Client: How does an antibody grip a surface where aromatic and aliphatic patches lie among acids, arginines and exposed backbone? That is the problem at this site on a tail fiber protein.

The target sequence is: MKITHKKEEVTTVDLNSLPSGTVFRFPDNTTLYVKGSVSESPNVTINSDRAITLRLSDGNVTAPSIWCRVIPVSAELLVDNT

The starting antibody Fv is: VH: DVKLVESGGGLVKLGGSLKLSCAASGFDIEDYFMSWVRQTPEKRLELVAVISPSGDKKYYPDTVKGRFTISRDNAQNTLYLQMSSLKSEDTALYYCARMNEENYFIFAYWGQGTTLTVSS VL: DVVMTQTPLSLPVSLGDQASISCRSSQSLLDSFGDTDLHWYLQKPGQSPKLLIYKGYQRASGVPDRFSGSGSGTDFTLKISRVEAEDLGVYFCSQDYNNSVTFGGGTKLEIK

Computed backbone of the complex, before any changes:
């Protein structure tokens, strides 16, 4: 009998289904992203098949397919005002 | 470990048909864009088809559109390529590829390939 | 279609040399998000291709830091700072601008 490391029993969802501001990760990956949005502007053209996301480890803006499967993550930002 | 194993290649006459398979292990294909990429005898690489995780979105370059159909069976963890109306220029080594999770046109993992030879 | 031109076709080197491989596109690969839609693959002898560099500059998982991507717009370079035997093979660039995918013709890195 092979015993495999138990993967989190999470259901993946389409990135398109996430509200902006949601933290998520890709399957089999621990890197965290935030789904963003772009306000309408005549100077910004957005490919309708892509989402705007921010990789939290380095602040890089990425544009994965809206049909990528992702795992939403509950997250809190702790701010130290001292 | 991610593993992709292609099968079903062979020798086919002009105008013939053949179906390729790709068995995936180490991951659930239902979570990924999958693709077929071929390498010609001249060693050039060409995209053949792309399919979304659900199978609802498919892309084909003009060279194969209307002749090839990509499909997937997520329950069996298997990707397919149905080829018809085969031409001599379809002779190639056909790779199954899993696409990069951030982008759907970057080919992160490749199988070993299966050879299609189209003879006159 | 975007044409990808690689030079040289063959690059003989000695182990430990620095190597540079050029890829030129027929149009800019800078997309509306500021990403460079240019990627690099290595096909070692008898093996399938493997992703090395994506979005111009980012190393794929497990790729040593002796590999680096540079360039912008239409002119791109893959550099290998100290060639090792495991680096030999054929290097391909690719682009995916505007949902179109094309590959360069390849550059063979080989021992003198």
């Amino acid at each position: 009998m092979k015993i495999t490391h138990k993967k989190e029993e999470v259901t993946t969802v389409d990135l398109n289904s996430l509200p902006s501001g949601t933290v998520f990760r890709f399957p089999d990956n621990t890197t965290l992203y935030v789904k963003g949005s772009v306000s309408e502007s005549p100077n910004v053209t957005i490919n309708s098949d892509r989402a705007i996301t921010l990789r939290l480890s380095d602040g890089n803006v990425t544009a994965p397919s809206i049909w990528c499967r992702v795992i939403p993550v509950s997250a809190e930002l702790l701010v130290d005002n001292t | 470990d991610v593993k992709l194993v292609e099968s079903g290649g062979g020798l086919v006459k002009l105008g013939g048909s053949l179906k390729l398979s790709c068995a995936a292990s180490g991951f659930d294909i239902e979570d990924y864009f999958m693709s077929w990429v071929r390498q010609t005898p001249e060693k050039r690489l060409e995209l053949v088809a792309v399919i979304s995780p659900s199978g609802d979105k498919k892309y084909y370059p003009d060279t194969v559109k209307g002749r090839f159909t990509i499909s997937r069976d997520n329950a069996q963890n298997t990707l397919y390529l149905q080829m018809s109306s085969l031409k001599s220029e379809d002779t190639a080594l056909y790779y199954c590829a899993r696409m990069n999770e951030e982008n759907y046109f970057i080919f992160a993992y490749w199988g070993q390939g299966t050879t299609l030879t189209v003879s006159s | 279609d975007v044409v990808m031109t690689q030079t040289p076709l063959s690059l003989p080197v000695s182990l430990g040399d620095q190597a540079s491989i050029s890829c030129r596109s027929s149009q800019s690969l800078l997309d509306s998000f500021g990403d460079t839609d240019l990627h690099w693959y290595l096909q070692k002898p008898g093996q399938s291709p493997k992703l090395l560099i994506y979005k111009g500059y980012q190393r794929a998982s497990g790729v040593p830091d002796r590999f680096s991507g540079s360039g912008s717009g239409t002119d791109f370079t893959l550099k290998i700072s100290r060639v090792e035997a495991e680096d030999l093979g054929v290097y391909f660039c690719s682009q995916d601008y505007n949902n179109s995918v094309t590959f360069g013709g390849g550059t063979k890195l080989e021992i003198k």

Consultant: It has to cover the greasy patches while giving nearby polar groups suitable partners. All structures and outcomes here are computed predictions, plausible but untested by experiment. HC and LC mark the binder's heavy and light chains, and numbering runs sequentially along each chain.

Client: What happens with HC F105Y/LC D35N?

Consultant: HC Phe105 has no lasting contact, and LC Asp35 grazes target Val61 and Ala63. The mutant outperforms the start in silico and becomes the working design. LC Asn35 hydrogen-bonds to the backbone of target Val61, while HC Tyr105 brushes target Arg50. An amide can donate a hydrogen bond where a carboxylate cannot, which may help, though neither replacement is tested alone.

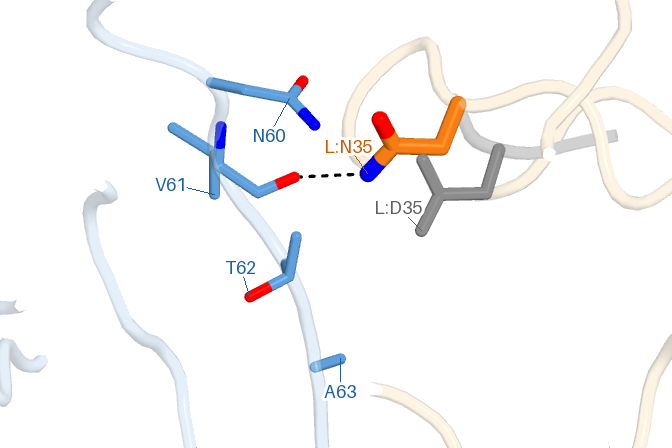
LC D35N beside target Val61 and Ala63, with the old side chain gray, the new one orange and target residues blue. Each close-up shows one of several predicted models, with close polar atoms joined by dashes; a bond that most other predictions lack is treated as absent in the text.

Client: And HC E102N/Y104W?

Consultant: HC Glu102 lies against target Phe26, hydrogen-bonds to target Tyr33 and forms a salt bridge with target Arg55. HC Tyr104 rests on target Ser65. Predicted binding is weaker. HC Asn102 keeps the hydrogen bond but loses the salt bridge, and HC Trp104 spreads over target Arg50, Pro64 and Ser65. Either the missing charge or the added bulk could be responsible.

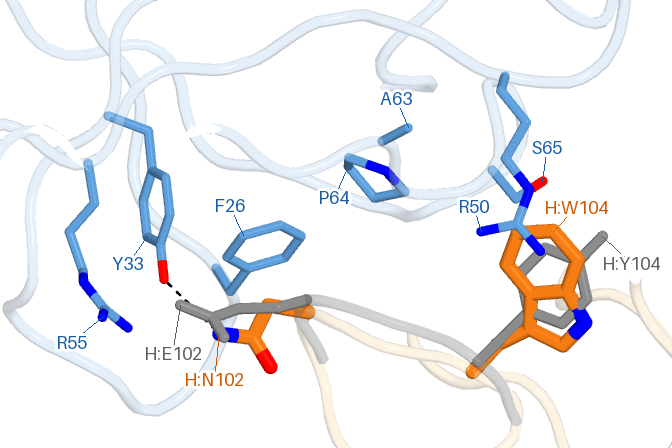
HC E102N/Y104W with target Phe26, Tyr33, Arg50, Arg55 and Ser65.

Client: What about HC P53Q/LC N99K?

Consultant: HC Pro53 leans on target Arg69, and LC Asn99 hydrogen-bonds to target Arg50. The predicted loss is large, and the mutant cannot be placed reliably on the target. Removing proline might loosen its loop, and lysine might repel target Arg50, but there are no contacts to confirm either idea.

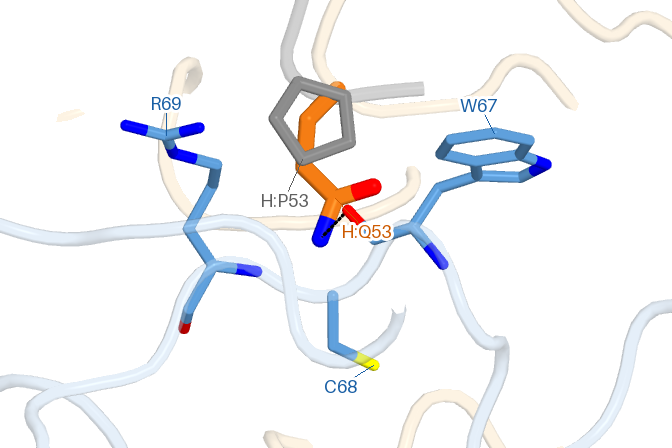
HC P53Q near target Trp67, Cys68 and Arg69.

Client: How does HC Y32H/LC S32D fare?

Consultant: HC Tyr32 hydrogen-bonds to target Asp28 and the backbone of target Pro27, while LC Ser32 skims target Thr45. The mutant scores level with the working design, which stays as it is. HC His32 only grazes target Asp28, and LC Asp32 remains marginal. A new hydrogen bond from LC Asn35 to target Asn60 may offset the lost ones.

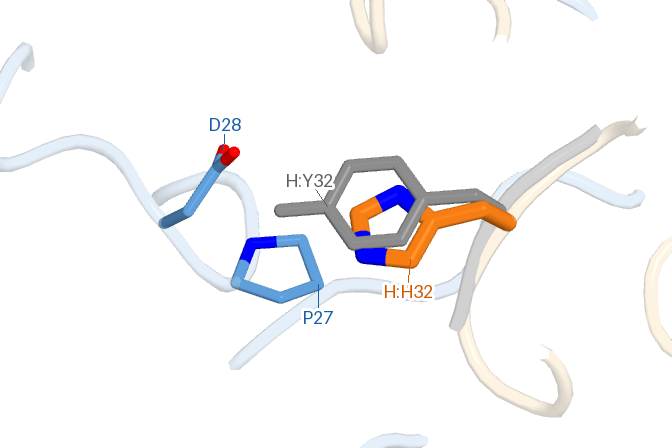
HC Y32H beside target Pro27 and Asp28.

Client: What of HC E102S/LC F33Y?

Consultant: HC Glu102 engages target Phe26, Tyr33 and Arg55, and LC Phe33 covers target Ile52 and Val61. Predicted binding is about the same. HC Ser102 retains only target Phe26, while LC Tyr33 lies against target Ile52 and Ala63 and hydrogen-bonds to the backbone of target Asn47. Either the glutamate's polar contacts are dispensable or the tyrosine compensates.

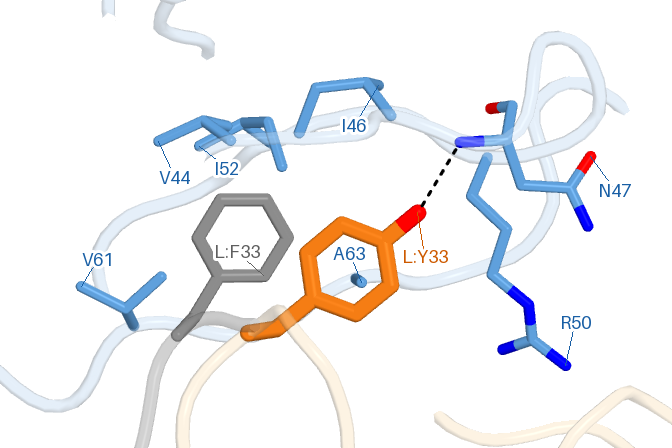
LC F33Y among target Asn47, Ile52, Val61 and Ala63.

Client: And HC E30D/LC S32N?

Consultant: HC Glu30 just reaches target Arg69, as LC Ser32 does target Thr45. The predicted effect is neutral. Both new residues keep those glancing contacts, suggesting that these rim positions contribute little.

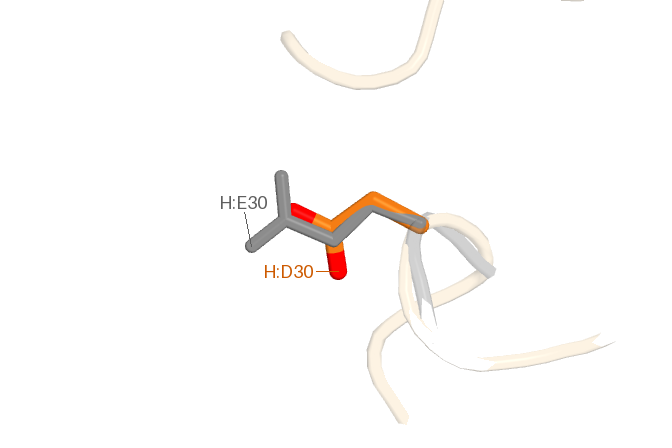
HC E30D, with no target residue close enough to draw.

Client: What does HC F33A/Y104H do?

Consultant: HC Phe33 sits against target Ser65, Trp67 and Cys68, and HC Tyr104 shares that serine. This mutant scores far below the working design. HC Ala33 makes no stable contact, and HC His104 takes over the patch. New bonds appear, including a salt bridge from LC Asp96 to target Arg50, but those to target Asn29, Arg55 and Val61 disappear. Losing the phenyl ring plausibly unsettles the interface, although the histidine may contribute.

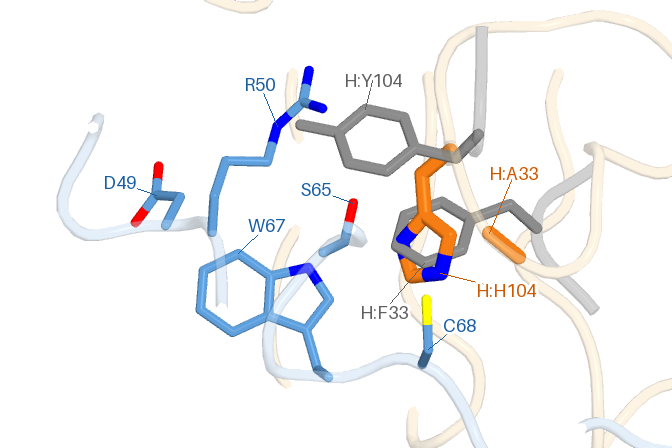
HC F33A/Y104H with target Arg50, Ser65, Trp67 and Cys68.

Client: How about HC Y32R/LC F33S?

Consultant: HC Tyr32 bonds to target Pro27 and Asp28, and LC Phe33 covers target Ile52 and Val61. The mutant underperforms in silico. HC Arg32 keeps the backbone bond and forms a salt bridge with target Asp28, but LC Ser33 merely brushes target Val61 and Ala63. LC Gln58 also loses its hydrogen bond to target Arg55. Uncovering the hydrophobic patch is a likely cost.

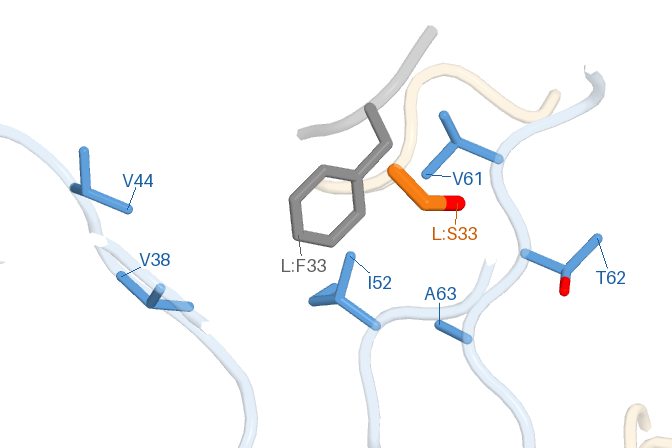
LC F33S near target Ile52, Val61 and Ala63.

Client: And HC E101Q/LC N99G?

Consultant: HC Glu101 rests on target Phe26 and hydrogen-bonds to target Asn29, while LC Asn99 bonds to target Arg50. There is no clear predicted gain or loss. HC Gln101 stays on the phenylalanine and bonds to the backbone of target Pro27, a bond HC Tyr32 gives up. LC Gly99 loses contact, and LC Gln58 releases target Arg55. These hydrogen bonds seem exchangeable at little net cost.

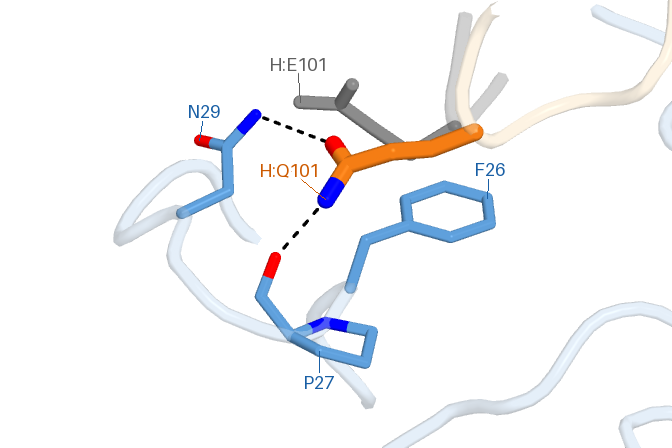
HC E101Q with target Phe26, Pro27 and Asn29.

Client: What comes of HC D31E/Y32N?

Consultant: HC Asp31 hydrogen-bonds to target Thr12 and touches target Pro27, while HC Tyr32 bonds to that proline and target Asp28. Predicted binding is much weaker. HC Glu31 loses the threonine and approaches target Asp28, HC Asn32 holds nothing, and HC Glu102 slips off target Phe26. Repulsion between the acids probably compounds the missing hydrogen bonds.

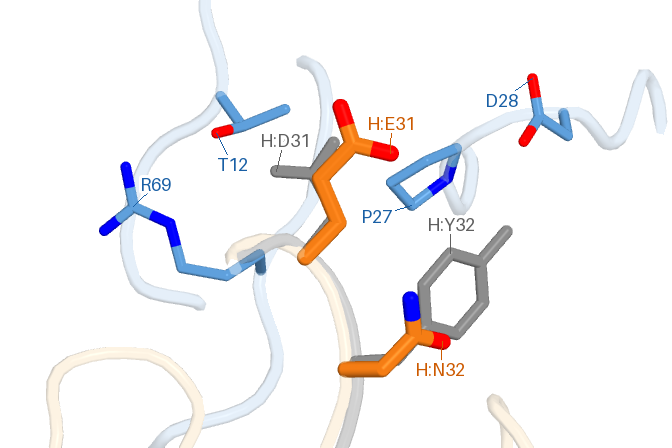
HC D31E/Y32N beside target Thr12, Pro27 and Asp28.

Client: What about HC F33Y/Y105N?

Consultant: HC Phe33 occupies the patch around target Trp67, and HC Tyr105 grazes target Arg50. The predicted effect is strongly negative, and no trustworthy bound arrangement emerges. The patch may have no room for a hydroxyl, or the ring at HC 105 may support its own loop, but both ideas are conjecture.

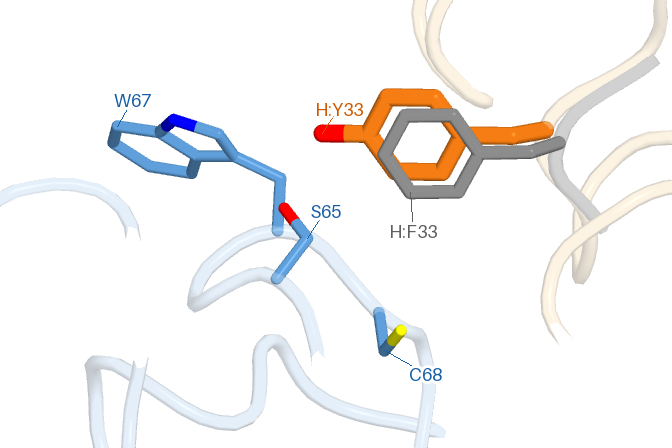
HC F33Y laid onto the working design's pose, with target Ser65, Trp67 and Cys68.

Client: How does HC D31W/E101M compare?

Consultant: HC Asp31 contacts target Thr12 and Pro27, and HC Glu101 contacts target Phe26 and Asn29. The result is roughly a tie in silico. HC Trp31 lies on the proline, and HC Met101 stretches along target Phe26, Pro27 and Asp28. Nonpolar contact may make up for the hydrogen bonds lost at both positions and at HC Tyr32 and LC Gln58.

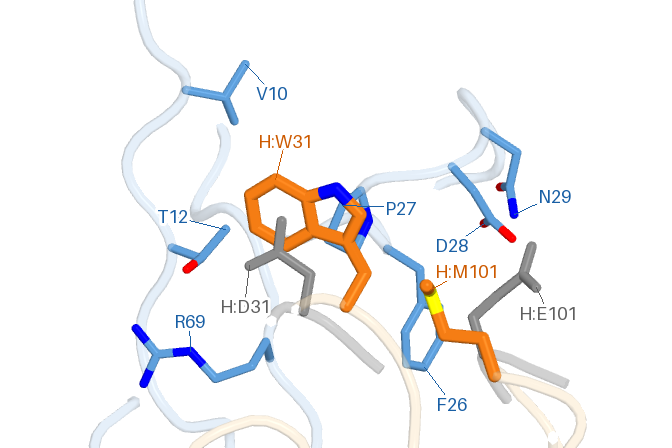
HC D31W/E101M among target Thr12, Phe26, Pro27, Asp28 and Asn29.

Client: And HC F27M/D31E?

Consultant: HC Phe27 skims target Asp28, and HC Asp31 meets target Thr12 and Pro27. This is a predicted loss. HC Met27 makes no lasting contact, while HC Glu31 preserves the aspartate's contacts. HC Tyr104 shifts from target Ser65 to Ala63, and hydrogen bonds to target Pro27 and Arg55 vanish. The local contacts explain little, though the phenylalanine may help shape its loop.

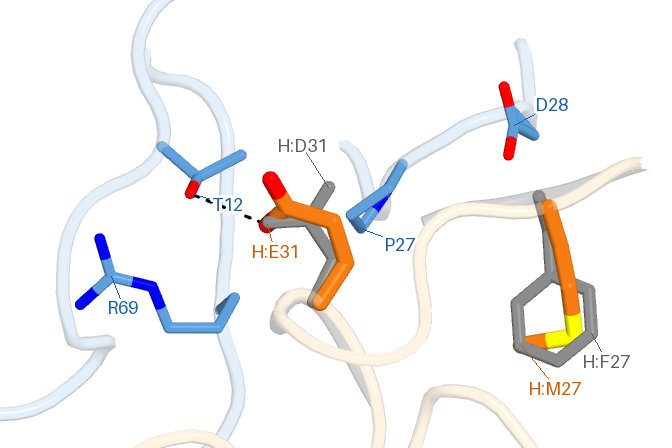
HC F27M/D31E near target Thr12, Pro27 and Asp28.

Client: What happens with HC E101Q/Y104I?

Consultant: HC Glu101 touches target Phe26 and Asn29, and HC Tyr104 rests on target Ser65. The mutant scores above the working design and takes its place. HC Gln101 again meets the phenylalanine and bonds to the backbone of target Pro27, while HC Ile104 lightly touches target Ser65 and Cys68. HC Glu102 leaves target Phe26, and LC Asn35 and Gln58 lose their hydrogen bonds, so contacts do not readily explain the gain. Since HC E101Q is neutral alongside LC N99G, the smaller isoleucine may matter, but it is not isolated.

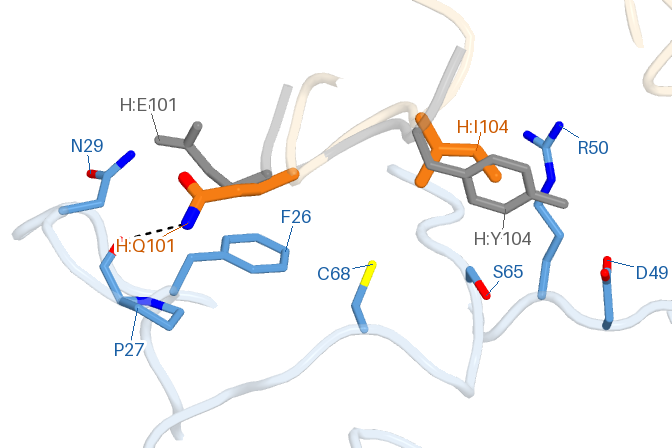
HC E101Q/Y104I with target Phe26, Pro27, Ser65 and Cys68.

Client: What of HC D31Y/LC S32K?

Consultant: HC Asp31 now touches only target Pro27, and LC Ser32 has no regular partner. Predicted binding hardly moves, so neither replacement is kept. HC Tyr31 spans target Thr12 and Pro27, and LC Lys32 bonds to the backbone of target Thr45. Such peripheral contacts may only repay the cost of displacing water.

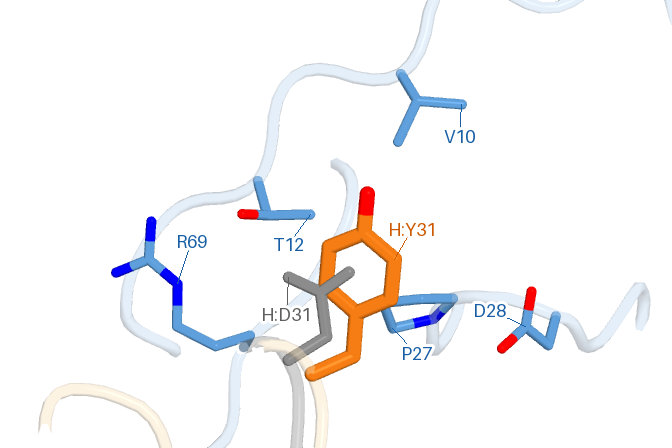
HC D31Y beside target Thr12, Pro27 and Asp28.

Client: And HC A108E/LC N99D?

Consultant: HC Ala108 has no settled contact, and LC Asn99 hydrogen-bonds to target Arg50. Predicted binding is stronger, and both replacements are kept. LC Asp99 forms a salt bridge with that arginine and a hydrogen bond to target Asn47, while HC Glu108 finds no target partner. LC Phe33 and Asn35 regain target Val61, although LC Lys55 nears the like-charged target Arg55. The new charge pair is the likeliest reason, but an indirect effect of HC Glu108 remains possible.

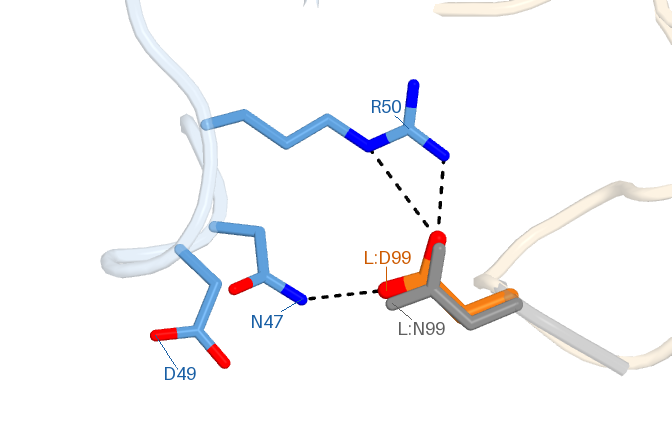
LC N99D with target Asn47, Asp49 and Arg50.

Client: Which design is best overall?

Consultant: The one carrying HC E101Q/Y104I/F105Y/A108E and LC D35N/N99D. It scores far above the start, with a confidently modelled interface.

Its sequence is: VH: DVKLVESGGGLVKLGGSLKLSCAASGFDIEDYFMSWVRQTPEKRLELVAVISPSGDKKYYPDTVKGRFTISRDNAQNTLYLQMSSLKSEDTALYYCARMNQENIYIFEYWGQGTTLTVSS VL: DVVMTQTPLSLPVSLGDQASISCRSSQSLLDSFGNTDLHWYLQKPGQSPKLLIYKGYQRASGVPDRFSGSGSGTDFTLKISRVEAEDLGVYFCSQDYNDSVTFGGGTKLEIK

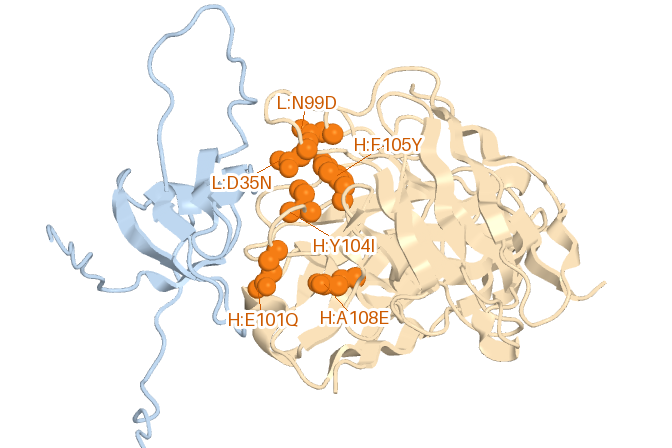
The whole final complex, with the target pale blue, the binder pale orange and side chains that differ from the start as orange spheres.

Client: So what does this target want from a binder?

Consultant: The predictions favor aromatic cover for the hydrophobic patches: phenylalanine at HC 33 against target Trp67 and Cys68, and phenylalanine or tyrosine at LC 33 over target Ile52. They also favor an acid at LC 99 for target Arg50, amides at LC 35 and HC 101 for exposed backbone, and isoleucine over a ring at HC 104. HC Pro53 and Lys57 rest against target Arg69 and Trp67. HC Tyr32 and Glu102 partner target Asp28 and Arg55, though each can be replaced in some pairings, and HC 30 and LC 32 appear tolerant.

The predictions disfavor small residues at either position 33, glutamate at HC 31, lysine at LC 99, and giving up HC Pro53 or the ring at HC 105. Because the replacements all come in pairs, each of these preferences remains an inference.